Designing a minibinder for guanylate kinase

The target is guanylate kinase from Bacteria candidate phyla.

Target sequence: MMPRSPSSSLGLKRRWRRSGSRFRMSNKGLIFVISSPSGGGKTSIVRRITERDGTLNYIVSATTRPRRSGEREGIDYIFLTEEEFSRWEEEGRFIETTHYHNHHYGTPKEPLLTKIDRGEDVILDIDVNGGKQVKDLFPEAVLIFLLPPSKEELRRRLLERGRESEEEIEARLRKAEQEIRSANDYDYLVINRDLDQATGEIISIIAAERSKRKKGG

Starting binder sequence: MHDGITPKPGSEEFEEAAREAVKELKKVVEEIEELAETEEQKEQVEEMKEKLEKLEESFEEAVKNRTMESGVEFMWHLVDLENSIDEYFDSQ

Backbone model:
């Protein structure tokens, strides 16, 4: 039934509730997740994307890994002790957590929620297990799986640390292959043949997903 | 495959793009084979044909399994064959 006149309180109440929103009530930001089993090149691509798209917010991960020379607190990582990380977990301060190379990693909940609640898009640089956790909590999250152009190149990029035994390299390769088998929930596959091309493809994915959000509302 | 964005492995769009890519590469390899004259060129063509066979098999697996893993295997074989074709033309 259509409202008849402004003086009808029932009609005014229905129009108020049907109007839907104060300002921008359906415009939560999108979450983009980039995952790569090699780890190589992912940081470079995320940096390039955020340089080319100033509206995309990188969310800094927390880790129990000791800070390396040249890394900056709160910029490259939030560096936590094992005890601090466990306390943050108990307090529910992570969106996702994962274990990698004997260290813990997690995405802080509060910075992410603050950004997306304001309609700002975010990008996460996390592994497949973390990506699945994000997708479970945020079904509209966009999961992007990034790989080198061949298995040989994947192996080569896993060797960049240069100090691992052949057994450790094979273990890392088997783990990377397991991540590939576990990535069926990922929305996109990007083959990184060239850093500029891979960056451009991800920027196109972001643009496409932003377009879908506008249509879907 | 379409320029720009690779469709999600397991999707209908991925299957369509992959089928078209296989068809196009098969045509290129056949054209190269018709023009190959030297023993070196013929050896390169035989290598391309082996890679095309692997690509076709991986396409069938990607359509059948519809998983990220099978899609990745297809894409790796696709890149491998494309590189061989590029190398062939670069060596002429």
């Amino acid at each position: 039934m259509m409202p008849r006149s402004p003086s009808s309180s029932l009609g005014l109440k229905r129009r108020w509730r049907r109007s839907g929103s104060r300002f921008r009530m359906s415009n939560k930001g999108l979450i983009f997740v980039i995952s790569s089993p090699s780890g190589g090149g992912k940081t470079s691509i995320v940096r390039r994307i955020t340089e080319r798209d100033g509206t995309l917010n990188y969310i800094v991960s927390a880790t129990t890994r000791p800070r390396r020379s040249g890394e900056r607190e709160g910029i490259d990582y939030i560096f936590l002790t094992e005890e601090e990380f466990s306390r943050w977990e108990e307090e529910g301060r992570f969106i996702e957590t994962t274990h990698y190379h004997n260290h813990h990693y997690g995405t802080p909940k509060e910075p992410l929620l603050t950004k997306i609640d304001r309609g700002e898009d975010v990008i996460l640089d996390i592994d497949v297990n973390g990506g699945k956790q994000v997708k479970d909590l945020f079904p509209e999250a966009v999961l992007i799986f990034l790989l080198p152009p061949s298995k040989e190149e994947l192996r080569r990029r896993l060797l960049e640390r240069g100090r691992e035994s052949e057994e450790e390299i094979e273990a890392r390769l088997r783990k990377a292959e397991q991540e590939i088998r576990s990535a069926n929930d990922y929305d996109y596959l990007v083959i990184n043949r060239d850093l500029d091309q891979a960056t451009g493809e991800i920027i196109s994915i972001i643009a496409a997903e932003r377009s879908k959000r506008k249509k879907g509302g | 495959m379409h320029d720009g964005i690779t469709p999600k492995p397991g999707s209908e769009e991925f299957e369509e793009a992959a089928r078209e890519a296989v068809k196009e590469l098969k045509k290129v390899v056949e054209e190269i084979e018709e023009l190959a004259e030297t023993e070196e060129q013929k050896e390169q063509v035989e290598e391309m044909k082996e890679k095309l066979e692997k690509l076709e098999e991986s396409f069938e697996e990607a359509v059948k399994n519809r998983t990220m893993e099978s899609g990745v295997e297809f894409m790796w074989h696709l890149v491998d064959l494309e590189n061989s074709i590029d190398e062939y033309f670069d060596s002429q």

All structures and binding outcomes here are computer predictions, with variants judged by a modelled interface score rather than by experiment.

Problem: What do p.Val72Ile, p.Met75Leu and p.Leu78Phe do in the binder's third helix?

Solution: They are predicted to impair binding, so the starting design remains the parent sequence. Ile72 keeps valine's contacts with target Leu147 and Leu189 but loses Ile180. Leu75 adds target Leu189 to methionine's Ile191 contact, while Phe78 loses a faint touch on target Arg193. Binder Met68 also leaves target Phe145, suggesting that this hydrophobic patch is sensitive to shape.

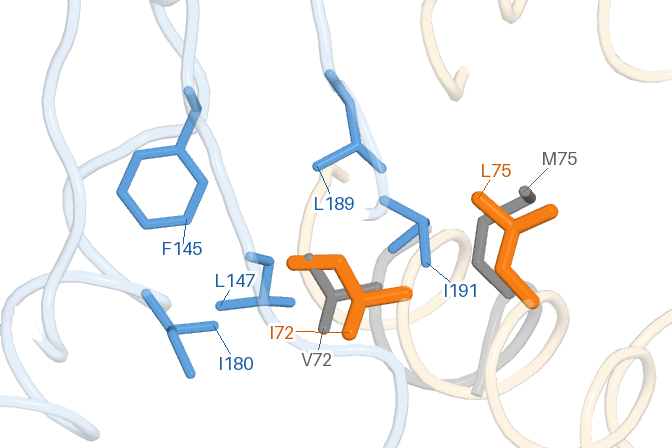
p.Val72Ile and p.Met75Leu near target Leu147, Ile180, Leu189 and Ile191, with old side chains gray, new ones orange and target residues blue. Dashes in these pictures mark polar contacts in a single prediction; some don't hold up in repeat predictions, and the text doesn't count them.

Problem: How does helix 3 respond to p.Met68Phe, p.Met75Trp and p.Trp76Leu?

Solution: The calculation strongly disfavors this variant and finds no reliable placement for it. In the parent sequence, Met68 nestles against target Phe145, Ala183, Asn184 and Leu189, while Trp76 covers target Pro149 to Lys151 and hydrogen-bonds to the Pro148 backbone. Leucine cannot donate that bond, and the new rings may crowd the interface.

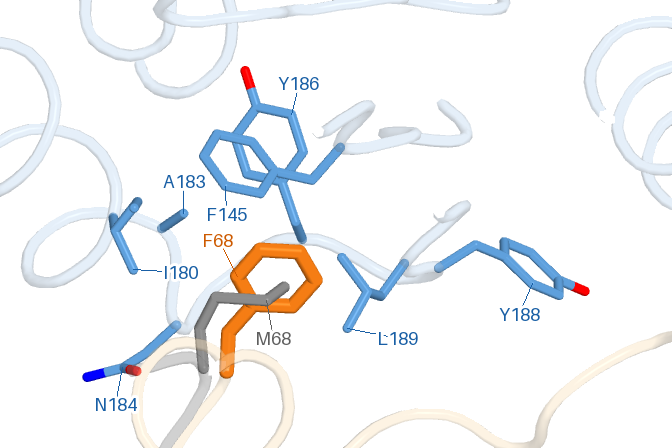
p.Met68Phe laid onto the parent pose, near target Phe145, Ala183, Asn184 and Leu189.

Problem: What follows from p.Ile5Met and p.Pro9Ile in the binder's N-terminal loop, with p.Glu69Gln in helix 3?

Solution: The variant is inferior by the score. Position 5 trades target Ser204 for Ala208, Ile9 only grazes target Leu189 where proline rested against it, and Gln69 keeps target Arg181 but loses Ile180. Giving up proline's rigidity or an acid beside arginine could each contribute.

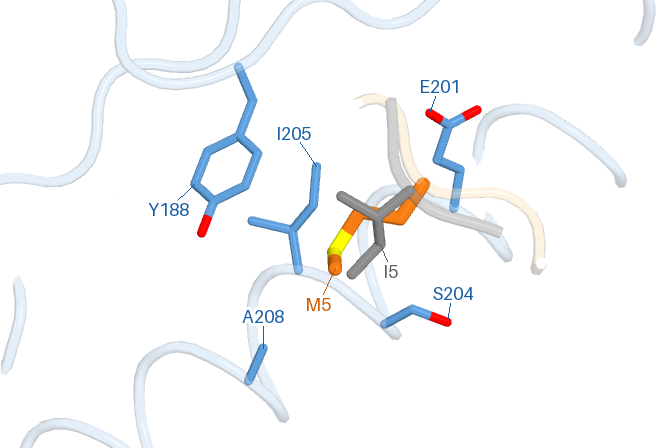
p.Ile5Met near target Tyr188, Ser204, Ile205 and Ala208.

Problem: What happens with p.Lys8Gly in the loop and p.Met68Gly and p.Met75His in helix 3?

Solution: Binding is predicted to be greatly impaired, and the model cannot settle on a complex. Lys8 only brushes the target in the parent sequence, so the likelier cause is stripping away Met68's side chain or putting polar histidine against target Ile191. Glycine may also weaken the helix.

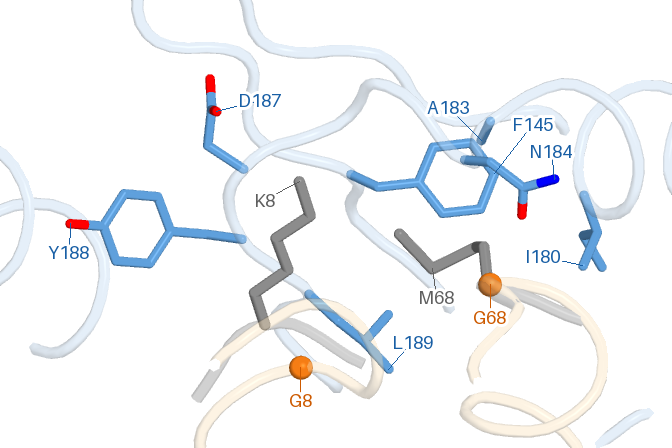
p.Met68Gly and p.Lys8Gly laid onto the parent pose, near target Phe145, Asn184, Asp187 and Leu189.

Problem: How do p.Trp76Phe, p.Leu78Ile and p.Glu82Lys fare in helix 3?

Solution: By the score they are far inferior, with no dependable binding arrangement. Phenylalanine is aromatic but lacks the ring NH that tryptophan offers target Pro148. Lys82 replaces a salt-bridge partner of target Arg193 with a like charge. Either could outweigh changing the peripheral Leu78.

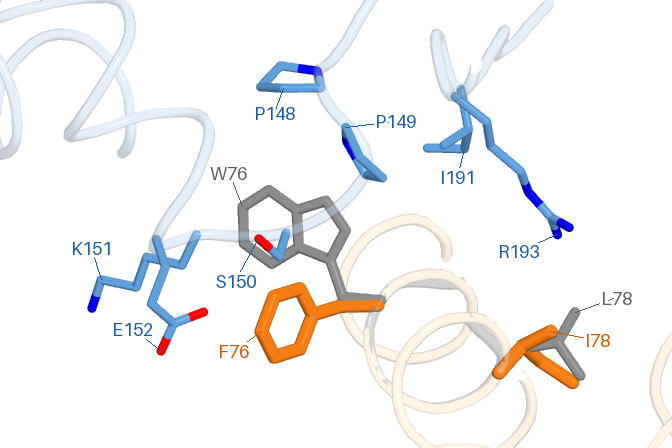
p.Trp76Phe and p.Leu78Ile laid onto the parent pose, near target Pro148 to Lys151 and Arg193.

Problem: What is the effect of p.Ile5Asn in the loop with p.Gly71Tyr and p.Met75Trp in helix 3?

Solution: The calculation disfavors them. Polar Asn5 gives up isoleucine's packing on target Tyr188 and Ile205. Binder Thr6 loses its backbone hydrogen bond to target Glu201, and binder Lys8 nears the like-charged target Lys212. Tyr71, like glycine, hardly reaches target Leu189. Trp75 contacts target Leu189 and Ile191, so tryptophan here need not abolish the modelled complex.

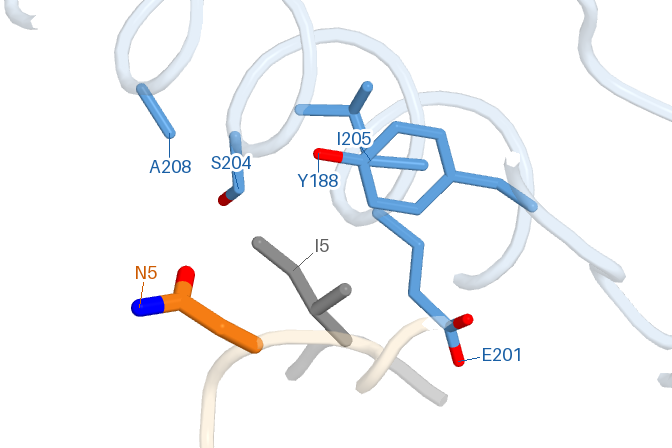
p.Ile5Asn near target Tyr188, Ser204 and Ile205.

Problem: What comes of p.Ile5Tyr in the loop with p.Glu69Gln and p.Val72Ile in helix 3?

Solution: Predicted binding is impaired. Tyr5 adds target Ala208 and Ile72 adds target Phe145, but Gln69 leaves target Arg181 and binder Thr6 loses its hydrogen bonds to target Glu201. The extra packing apparently fails to repay these losses.

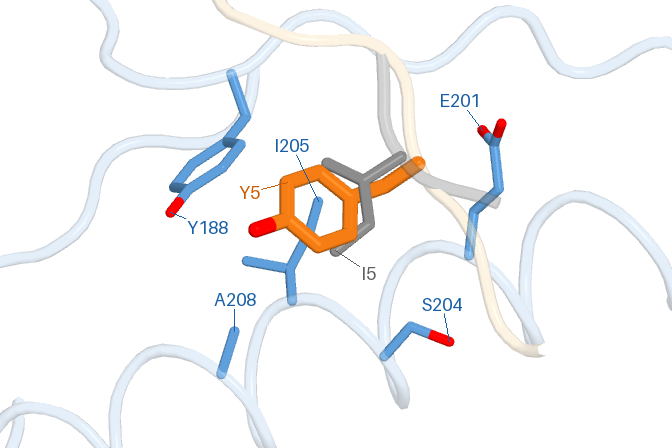
p.Ile5Tyr near target Tyr188, Glu201, Ile205 and Ala208.

Problem: How do the smaller side chains of p.Glu69Ala, p.Met75Val and p.Leu78Val serve helix 3?

Solution: This variant is inferior by the score. Ala69 retains target Arg181 but loses Ile180, Val75 still meets target Ile191, and Val78 has no lasting contact. The missing acid may matter, as may valine's modest helix-forming tendency.

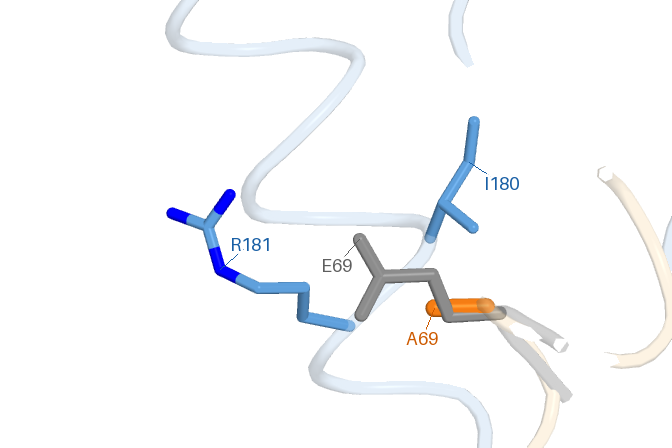
p.Glu69Ala beside target Ile180 and Arg181.

Problem: What do p.Gly4Arg and p.Lys8Asp in the loop do alongside p.Trp76Val in helix 3?

Solution: They are disfavored by the calculation, and the binder docks differently. Val76 lies against target Leu137, away from tryptophan's site at Pro148 to Lys151. Arg4 skims target Ser21 to Arg24 instead of Glu201, and Asp8 holds no contact. Trp76 plausibly helps fix the original orientation.

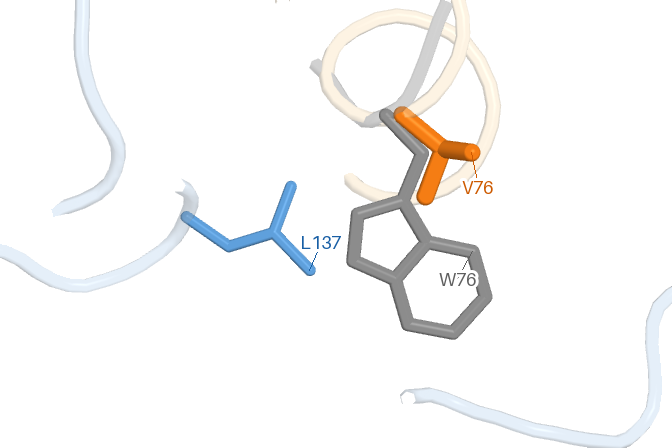
p.Trp76Val near target Leu137, with the old binder laid onto the new pose.

Problem: What results from p.Glu69Arg, p.Val72Leu and p.Met75Ile in helix 3?

Solution: They are predicted to impair binding severely. Arg69 forms a salt bridge with target Glu177 but sits near the positive Lys151 and Arg181, where repulsion may outweigh it. Ile75 keeps target Ile191, whereas Leu72 loses target Leu189 and binder Val79 leaves target Arg193.

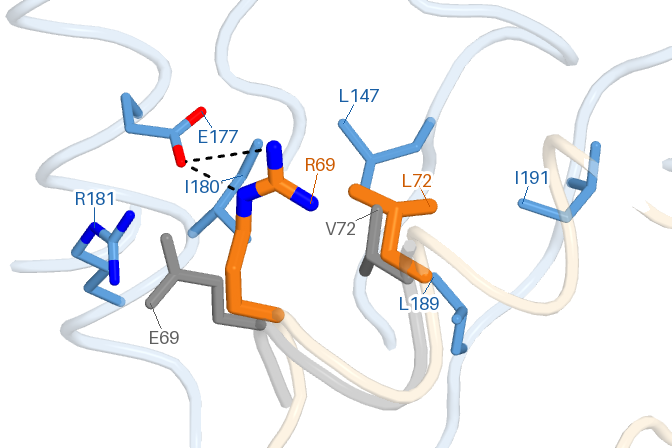
p.Glu69Arg and p.Val72Leu near target Leu147, Glu177, Arg181 and Leu189.

Problem: How does the binder take p.Lys8Val in the loop with p.Met68Phe and p.Met75Phe in helix 3?

Solution: The variant is heavily disfavored, and no credible complex emerges. All three variants replacing Met68 share this result, suggesting that its slender, flexible chain suits the space by target Phe145 and Ala183. However, each also changes Met75, so the cause is not isolated.

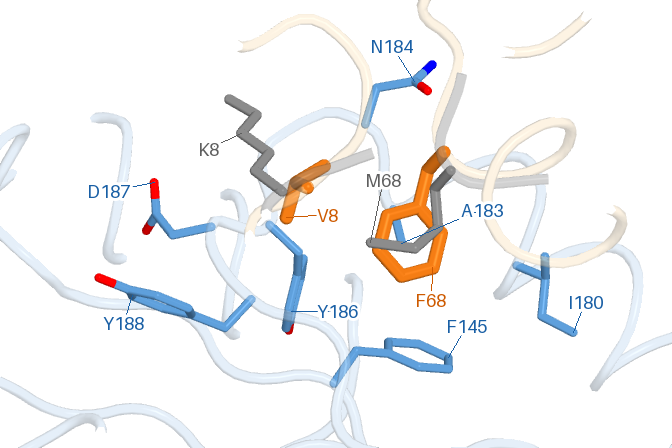
p.Met68Phe and p.Lys8Val laid onto the parent pose, near target Phe145, Ala183, Asn184 and Asp187.

Problem: What do p.His2Tyr, p.Gly4Ala and p.Thr6Asn do in the N-terminal loop?

Solution: They are predicted to improve binding, and this variant becomes the parent sequence. Asn6, like threonine, hydrogen-bonds to target Glu201, but also bonds to the target Leu189 backbone through both side chain and backbone, and rests on Ile205. Ala4 settles against target Glu201, while Tyr2 makes no stable contact. Binder Lys8 gains hydrogen bonds to the backbones of target Asn184 and Asp187. Pairing along the target's strand edge seems to outweigh the loss of binder Ile5's packing.

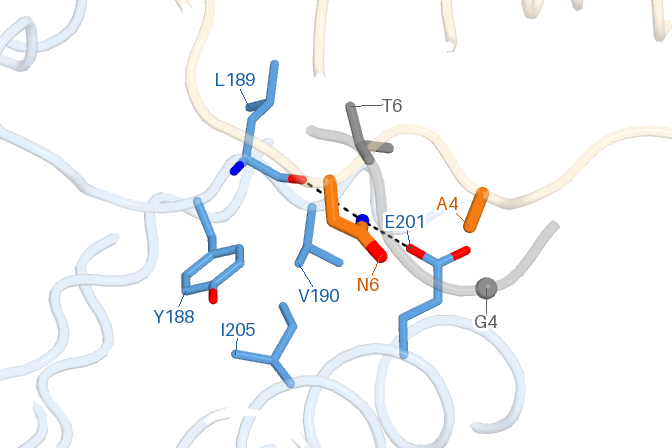
p.Thr6Asn and p.Gly4Ala near target Leu189, Glu201 and Ile205.

Problem: What happens with p.Asn6Val in the loop and p.Glu82Val and p.Asp90Glu in helix 3?

Solution: The result is far inferior to the new parent sequence by the score. Val6 keeps the backbone pairing with target Leu189, but its nonpolar side chain cannot make asparagine's hydrogen bonds. Binder Lys8 loses its bond to target Asn184, and Val82 forfeits the salt bridge to target Arg193. Position 90 stays off the interface.

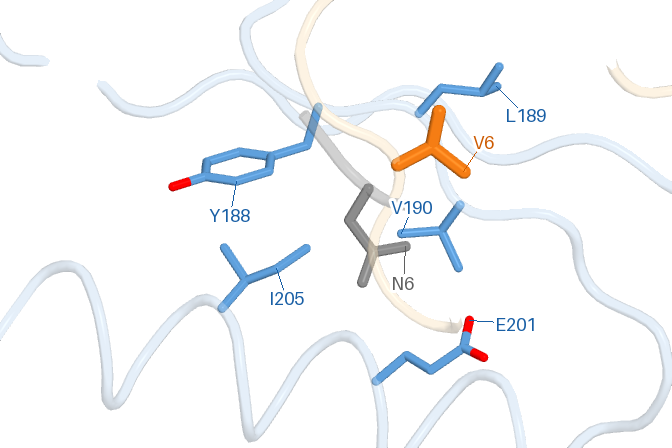
p.Asn6Val near target Leu189, Glu201 and Ile205.

Problem: How do p.Lys8Arg in the loop, p.Val29Leu in helix 1 and p.Glu82Ile in helix 3 compare with the parent sequence?

Solution: Predicted binding is essentially unchanged, and the parent sequence stays. Arg8 keeps the backbone bond to target Asp187, losing Asn184 but gaining Tyr186. Position 29 remains out of contact. Ile82 gives up the salt bridge to target Arg193, which binder Tyr2 now touches. That bridge thus seems dispensable or compensated here, pointing to Asn6 as the greater loss in the previous variant.

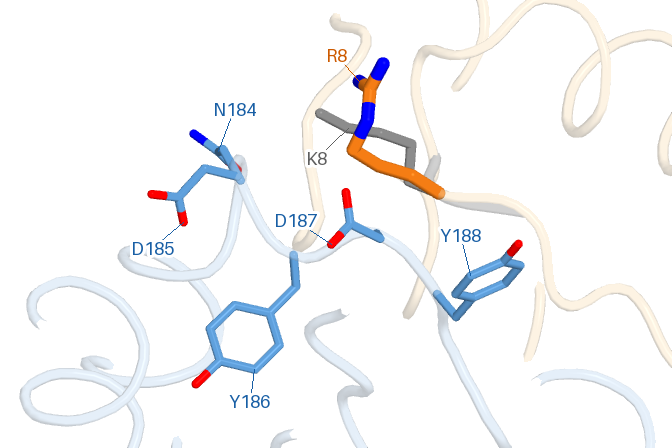
p.Lys8Arg near target Asn184, Tyr186 and Asp187.

Problem: What follows from p.Asp3Phe and p.Arg66Lys in the binder's loops, with p.Asn83Asp in helix 3?

Solution: The calculation favors this variant, and all three substitutions are kept. Where asparagine had no steady partner, Asp83 joins binder Glu82 in salt-bridging target Arg193. Binder Tyr2 also meets that arginine, and binder Lys8 gains target Tyr186. Positions 3 and 66 remain out of contact, so the added acid is the likeliest contributor, though it is not tested alone.

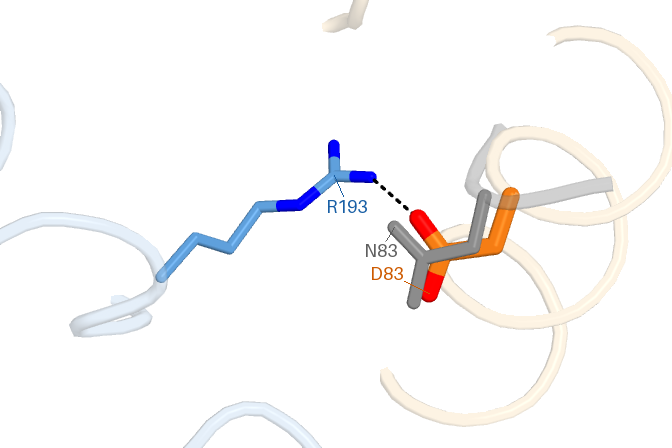
p.Asn83Asp beside target Arg193.

The best design carries p.His2Tyr, p.Asp3Phe, p.Gly4Ala, p.Thr6Asn, p.Arg66Lys and p.Asn83Asp. It is far superior to the start by the score, with a confidently modelled interface.

Final binder sequence: MYFAINPKPGSEEFEEAAREAVKELKKVVEEIEELAETEEQKEQVEEMKEKLEKLEESFEEAVKNKTMESGVEFMWHLVDLEDSIDEYFDSQ

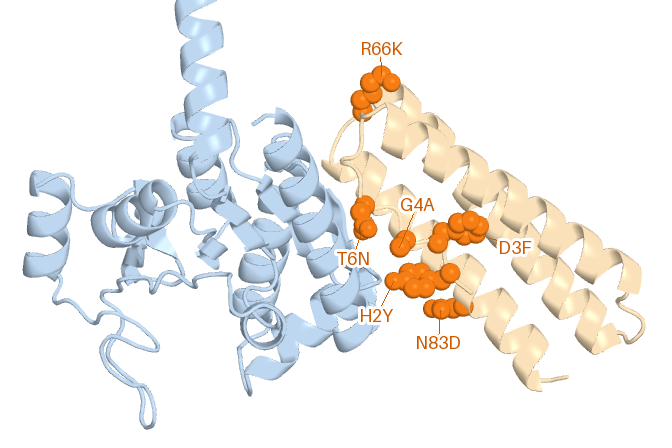
The final complex, with the target pale blue, the binder pale orange and side chains that differ from the start as orange spheres.

For this target, the predictions favor a binder helix with Met68, Val72 and Met75 over the hydrophobic surface of target Phe145, Leu147, Ile180, Leu189 and Ile191, and with Trp76 supplying a broad ring and a hydrogen bond at target Pro148. They favor acids facing the target's arginines: binder Glu69, which salt-bridges Arg181 in the final model, and binder Asp83 with the more replaceable Glu82 at Arg193. In the binder's loop, they favor small Ala4 against target Glu201, hydrogen-bonding Asn6 at target Leu189 and Glu201, and a long basic residue at position 8 beside target Asp187.

The predictions disfavor variants that replace binder Met68 or Trp76, reshape positions 72 and 75, put positive charge at 69 or 82, or make position 6 nonpolar. Since every variant combines substitutions, these single-position preferences remain inferences.